Researcher: The target is a WYL domain-containing protein from Chromatiaceae.

Target sequence: MQKYRWEKMKKLQKRICSIPYYRREQYDLLREASIDKETFSISYEEMMAITESTHRDMESKGFHVVRVYVDIYELLEWATSLSISLNPESRTKFAMEKLKELIFSKSVTVCN

Starting minibinder: SNKNIDRILKEKLKKYLIEILGEEYSEETIDEMVEYGLNAVLIKLIETGEKLTKEEAVKLAVKMVVSGLQ

In silico complex, binder last:
């Protein structure tokens, strides 16, 4: 039955996890711009330690984990263009969109 | 621009999948298959570092979806 095979295919597909890494000098601006202020109540060093731990945890769960360095000004421009707030979900969505942009632009030719 | 590559690939992939599978699967399911196929291509590009044309990427995505369904 084709529906059963499709459901099995979806379940078995390797999943990608794009983890945003921010610059130290942009951390205060990231906190200011995000609606979830308490996420950024810790130091930058503590945030980086949590980010590294998350990377290892997701790898242990079978994700293909990719580090994406995020520029806060790009993130803000993107969020503004879509009229969305910055929160854990939207920051993750941006990181995944950025990963796709980087890989496709590097590996897929655009011109004919 | 680079921002449009994902959209272009999705649109092309969807057209092919509707042609091949549209009689058997709803458009909602076809949309899921589009995401599946592009994710498979993305993983392959990350792992291998190979370069593809837009058509090669789309054909690979189609192959990844269809071959799994047998």
């Amino acid at each position: 039955m084709q529906k059963y095979r499709w459901e099995k295919m979806k379940k078995l597909q390797k999943r990608i996890c794009s983890i945003p890494y921010y610059r130290r000098e942009q951390y205060d601006l990231l906190r200011e711009a995000s609606i979830d202020k308490e996420t950024f109540s810790i130091s930058y060093e503590e945030m980086m330690a949590i980010t590294e731990s998350t990377h290892r945890d997701m790898e242990s769960k079978g994700f293909h984990v990719v580090r994406v360095y995020v520029d806060i000004y790009e993130l803000l421009e993107w969020a503004t263009s879509l009229s969305i707030s910055l929160n854990p979900e939207s920051r993750t969505k941006f990181a995944m969109e950025k990963l796709k942009e980087l890989i496709f632009s590097k590996s897929v030719t655009v011109c004919n | 621009s680079n921002k449009n590559i994902d959209r272009i690939l999705k649109e092309k992939l969807k057209k092919y999948l509707i042609e091949i599978l549209g009689e058997e699967y709803s458009e909602e399911t076809i949309d899921e298959m589009v995401e599946y196929g592009l994710n498979a291509v993305l993983i392959k590009l990350i792992e291998t570092g190979e370069k593809l044309t837009k058509e090669e990427a789309v054909k690979l995505a189609v192959k990844m979806v269809v071959s799994g369904l047998q």

Modeller: All structures and effects here are computed predictions, and real binding may differ.

Researcher: For the first trial, would E32F/L42N in the binder count as affinity maturation?

Modeller: No, predicted affinity erodes sharply. Both positions lie in the binder's second helix. E32 hydrogen-bonds to target W6 and forms a salt bridge with target K10, while L42 nestles against target I16, K100, I103 and F104. The variant has no reliable bound arrangement. Losing the charge pair or putting a polar amide in a greasy patch could each be responsible.

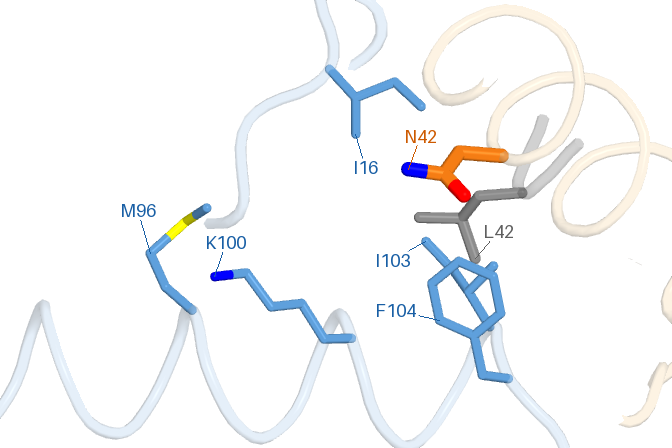
L42N with target I16, M96, K100, I103 and F104, showing the old side chain in gray, the new in orange and target residues in blue. In every panel, a dashed line is a polar contact in that particular model; the text goes by what most predictions agree on, which may be fewer bonds.

Researcher: Does K10I/Y36F enhance binding?

Modeller: No, it reduces predicted binding. Isoleucine in the first helix removes a positive charge near target K100 but makes no lasting contact. F36, in the second helix, keeps tyrosine's contacts with target W6, M9, K10 and Q13. Binder N39 lets go of target Q13, though the cause of the decline is unclear.

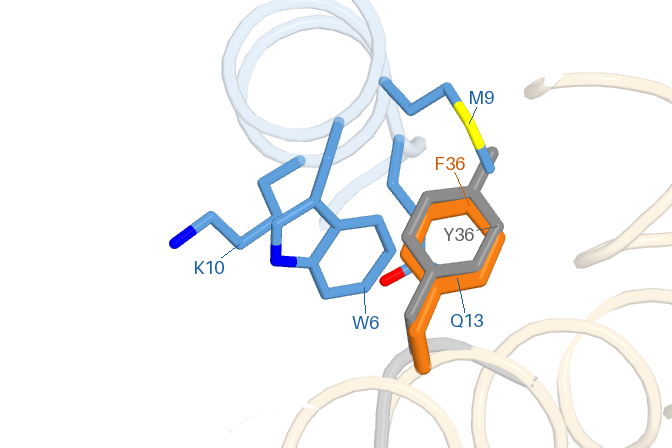
Y36F with target W6, M9, K10 and Q13.

Researcher: A colleague thinks E24D/A40V/E47D binds more poorly than the best design so far. Is that true?

Modeller: No, predicted binding is comparable, so the starting design stays. D47, in the second helix, trades a salt bridge with target K14 for a hydrogen bond to target H64, perhaps an even exchange. Position 24 loses a faint contact with target Q2, and position 40 still only grazes target Q13.

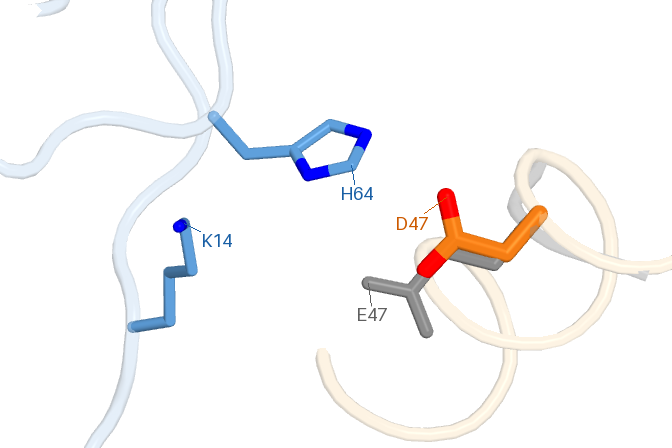
E47D with target K14 and H64.

Researcher: Would Y36N/I43V/E47K be a stronger or a weaker candidate?

Modeller: Much weaker, the predictions suggest. N36 still meets target W6 and K10 but loses M9 and Q13. The smaller V43 keeps target I16 but not K14, and K47 cannot pair with that lysine. The second helix seems to lose its grip in several places at once.

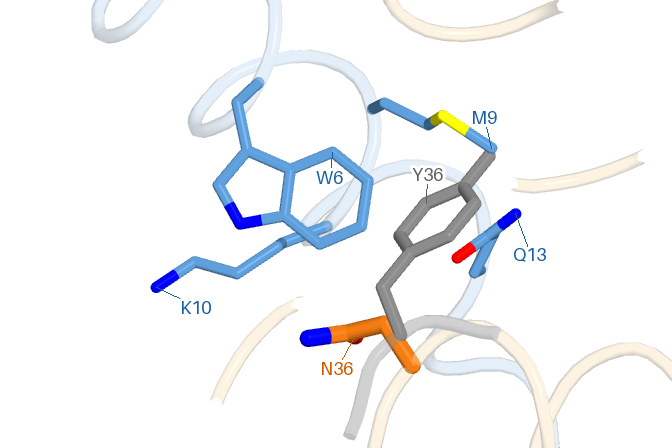
Y36N with target W6, M9, K10 and Q13.

Researcher: Real talk, is T29W/I43D/K51Y bad news for binding?

Modeller: Yes, modelled binding suffers badly. W29, in the second helix, adds target K3 to its contact with W6, and loop residue 51 moves from target S107 to I103. D43 hydrogen-bonds to target H64 but puts a charge against nonpolar I16, a plausible cost. The bridge from binder E47 to target K14 also goes.

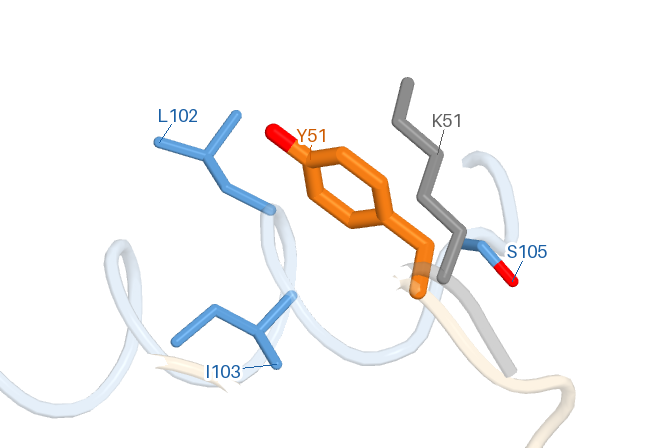
K51Y with target L102, I103 and S105, the old binder overlaid on the new pose.

Researcher: Assess whether T29W/M33L/L42G is likely to gain or lose affinity.

Modeller: It is predicted to lose a great deal. Binder T29 and M33 both rest on target W6, so the edits reshape that contact while stripping away the side chain that meets target I16, I103 and F104. No dependable complex emerges. Glycine may also loosen the second helix.

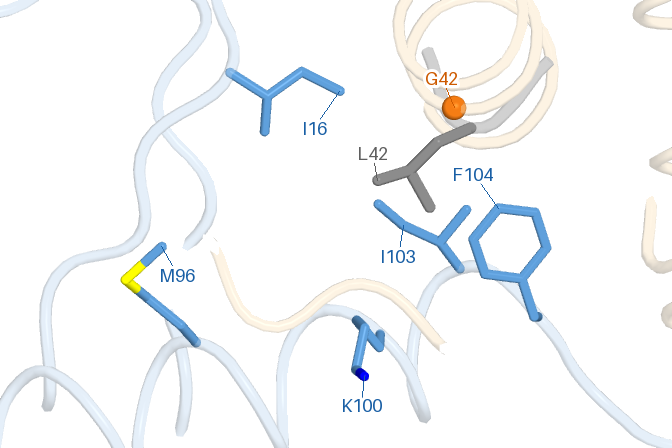
L42G with target I16, M96, K100, I103 and F104.

Researcher: Would E50Y/G68L mature affinity?

Modeller: No, computed affinity falls steeply. Loop residue 50 only brushes target S107, before and after. In the third helix, L68 reaches target W6 and M9, which glycine hardly does, and its backbone hydrogen-bonds to target R5. But binder T29 loses target W6 and binder Y36 loses target M9, so the leucine may crowd out existing contacts.

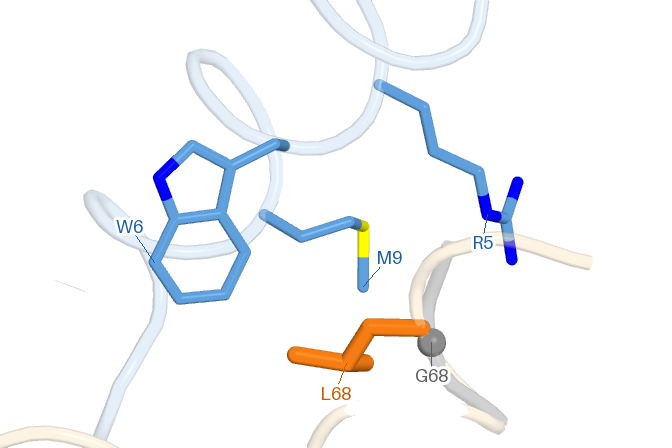
G68L with target R5, W6 and M9.

Researcher: Does D6V/Y25F enhance binding?

Modeller: Yes, predicted binding improves, and this becomes the best design so far. In the first helix, D6 pairs with target K100 but sits near the like charge of target E97. Valine removes that repulsion and lies against target K100, E101 and F104, while binder E35 takes over the salt bridge. Loop residue F25 settles onto target Q2, which tyrosine only skims. Either edit could be helping.

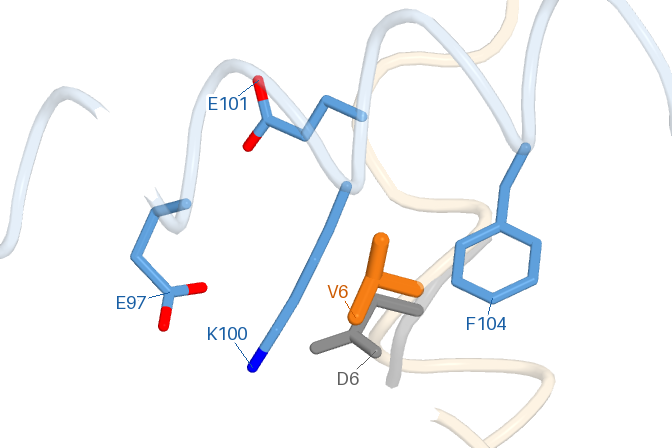
D6V with target E97, K100, E101 and F104.

Researcher: My colleague expects V6E/E50V to bind more poorly than that design. Does it?

Modeller: No, the two are comparable in the predictions, and V6 and E50 stay. E6 regains both the bridge to target K100 and the repulsion from target E97, while V50 remains marginal beside target S107. Binder E35 loses its bridge, but binder N39 recovers hydrogen bonds to target Q13 and K14. Valine at position 6 therefore seems dispensable.

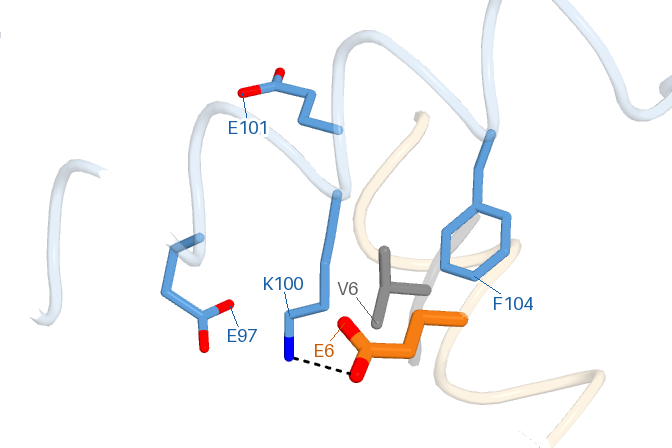
V6E with target E97, K100, E101 and F104.

Researcher: Is E24D/L42G a stronger or a weaker candidate?

Modeller: Weaker, by prediction. D24, in the first helix, loosens its contact with target Q2, and G42 scarcely reaches target I16, I103 and F104. Since E24D also appears in an earlier neutral trial, the missing leucine is the likelier cause.

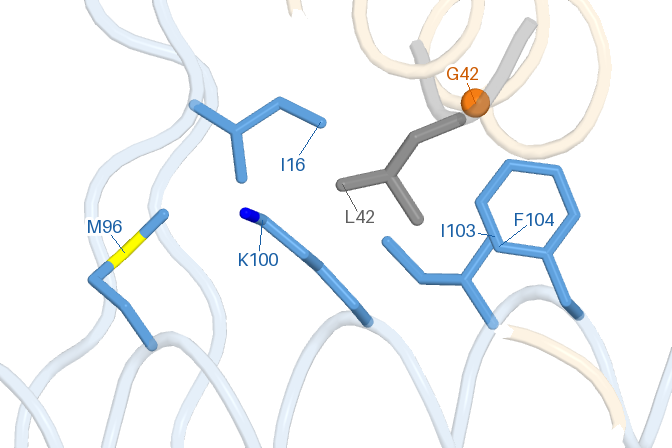
L42G with target I16, M96, K100, I103 and F104.

Researcher: Is E24I/A40V/L42I bad news?

Modeller: Yes, predicted binding drops heavily, and the binder docks differently. I24 leaves target Q2 for V66 and L99, while V40 and I42 have no stable target contact. Isoleucine's branching near the backbone may fit position 42 poorly, or the new greasy residue at 24 may favor another site.

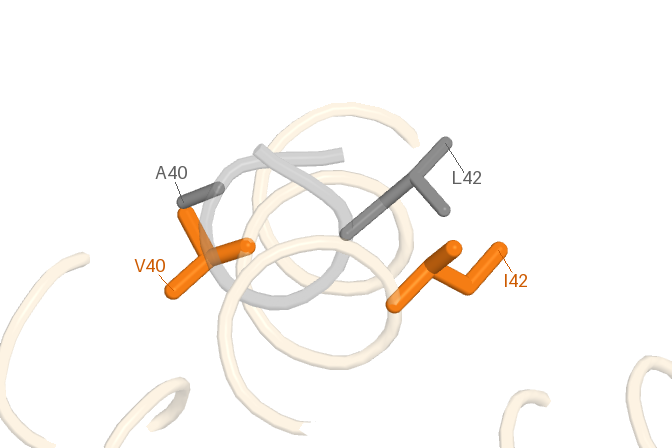
L42I and A40V, with the old binder overlaid on the new pose and no target residue near enough to draw.

Researcher: Is L42T/L52H/K54D likely to gain or lose affinity?

Modeller: Likely to lose, as modelled. Loop residue 52 keeps its backbone hydrogen bonds to target S107 and T109. D54, in the third helix, keeps its own to target T109 and adds contacts with V110 and C111. T42, however, retains only target I103, which suggests it is too small and polar for that patch.

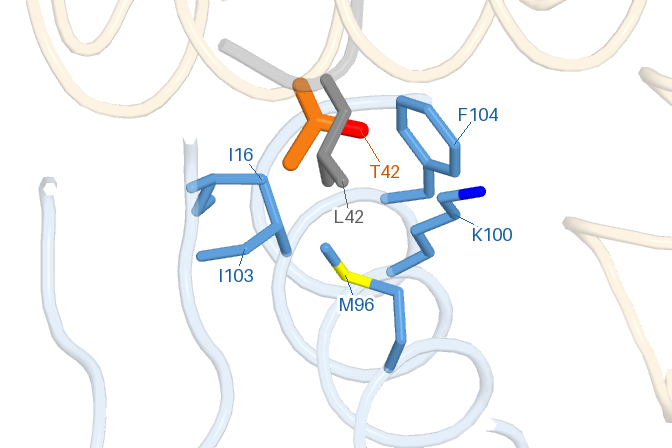
L42T with target I16, M96, K100, I103 and F104.

Researcher: Would N2P/E24D/I43L count as affinity maturation?

Modeller: Yes, predicted affinity rises, making this the best design so far. Where I43 touches just target K14, leucine also reaches I16 and H64. Near the binder's N-terminus, position 2 shifts its faint contact from target S105 and V110 to E101, and D24 eases off target Q2. The broader packing of L43 plausibly outweighs losing the bridge from binder E47 to target K14, though no variant isolates it.

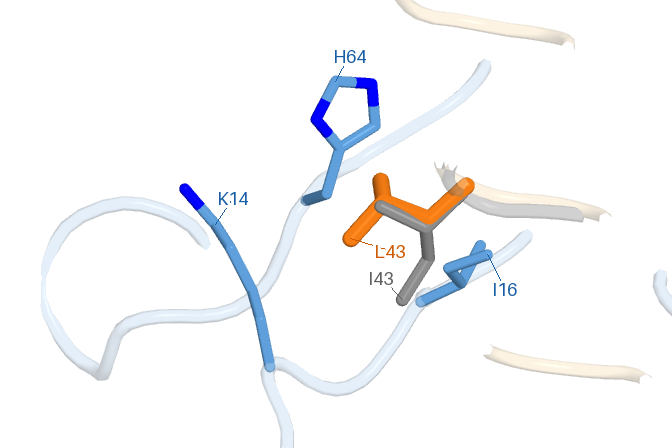
I43L with target K14, I16 and H64.

Researcher: Does A40Q/G68A enhance binding further?

Modeller: No, computed binding weakens. Q40 is as peripheral to target Q13 as alanine. A68 now presses on target M9, but binder L69 loses that methionine and binder Y36 loses its backbone hydrogen bond to target Q13. As with leucine, a side chain at 68 may displace its neighbors.

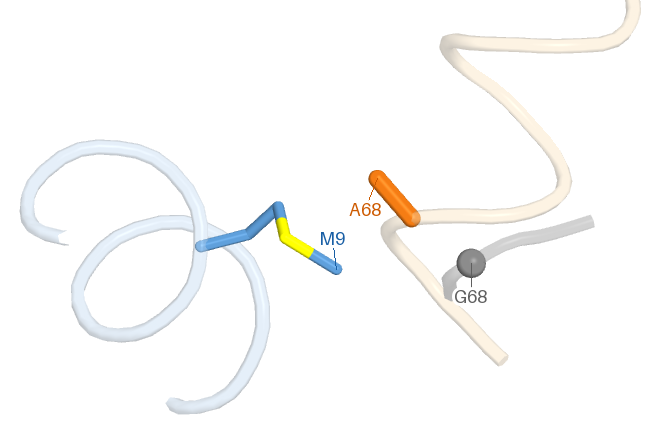
G68A with target M9.

Researcher: Is my colleague right that L45Q/M64L binds more poorly?

Modeller: Yes, the predictions agree. L45, in the second helix, covers target I103, F104 and S107, whereas glutamine offers only a hydrogen bond to S107, probably poor compensation. Position 64, in the third helix, stays at the fringe of target M9. Binder E35 also loses its bridge to target K100.

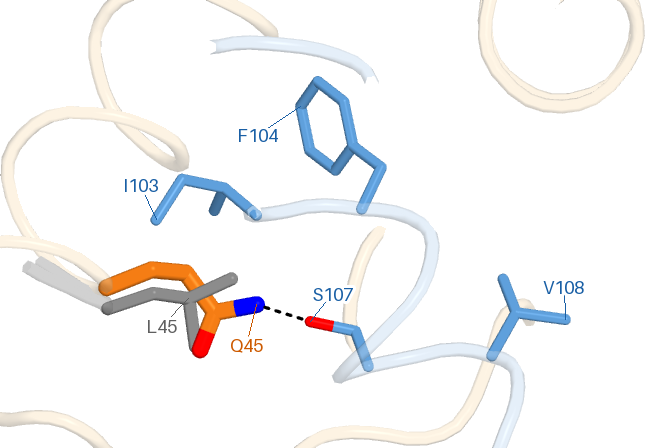
L45Q with target I103, F104, S107 and V108.

Researcher: Would D24E/Y36P be stronger or weaker?

Modeller: Far weaker in the predictions, with a changed docking arrangement. E24 loses even the faint contact with target Q2, and P36 gives up target W6, M9 and Q13. Proline removes the aromatic ring and probably distorts the second helix. It is the main suspect, as earlier designs accommodate E24.

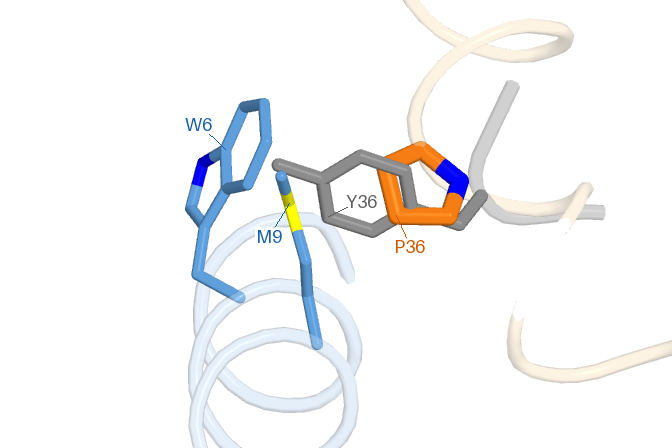
Y36P with target W6 and M9, the old binder overlaid on the new pose.

Researcher: Which design is best overall?

Modeller: The one carrying N2P/D6V/E24D/Y25F/I43L, which is predicted to bind better than the start, with a confidently modelled interface.

Final sequence: SPKNIVRILKEKLKKYLIEILGEDFSEETIDEMVEYGLNAVLLKLIETGEKLTKEEAVKLAVKMVVSGLQ

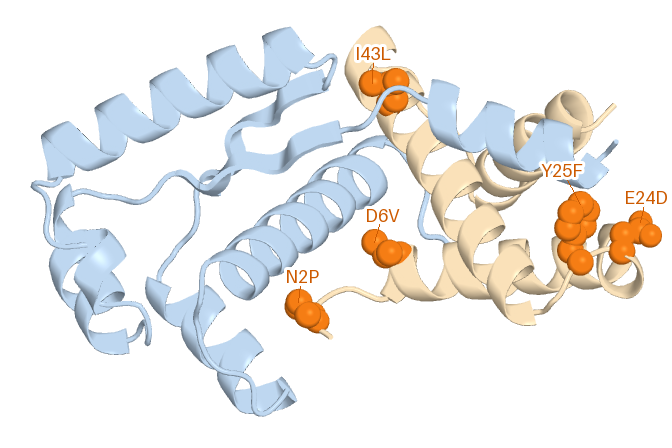
The final complex, with the target pale blue, the binder pale orange and side chains that differ from the start as orange spheres.

Researcher: What does this target want from a binder?

Modeller: The predictions favor nonpolar coverage of two areas, largely by the second helix. Around target I16, H64, I103 and F104, they favor binder leucines at 42, 43 and 45, supported by I5, L9, V41 and I46. Around target W6, M9 and Q13, they favor tyrosine at binder position 36, flanked by T29, M33, N39 and L69.

In the final design, binder E32 and E35 pair with target K10 and K100, and the backbone of binder L52 bonds to target S107 and T109. Binder positions 6 and 47 appear more forgiving.

The predictions discourage replacing L42, putting polar residues at 43 or 45, placing proline at 36 and enlarging G68. Because every trial combines edits, these preferences remain inferences.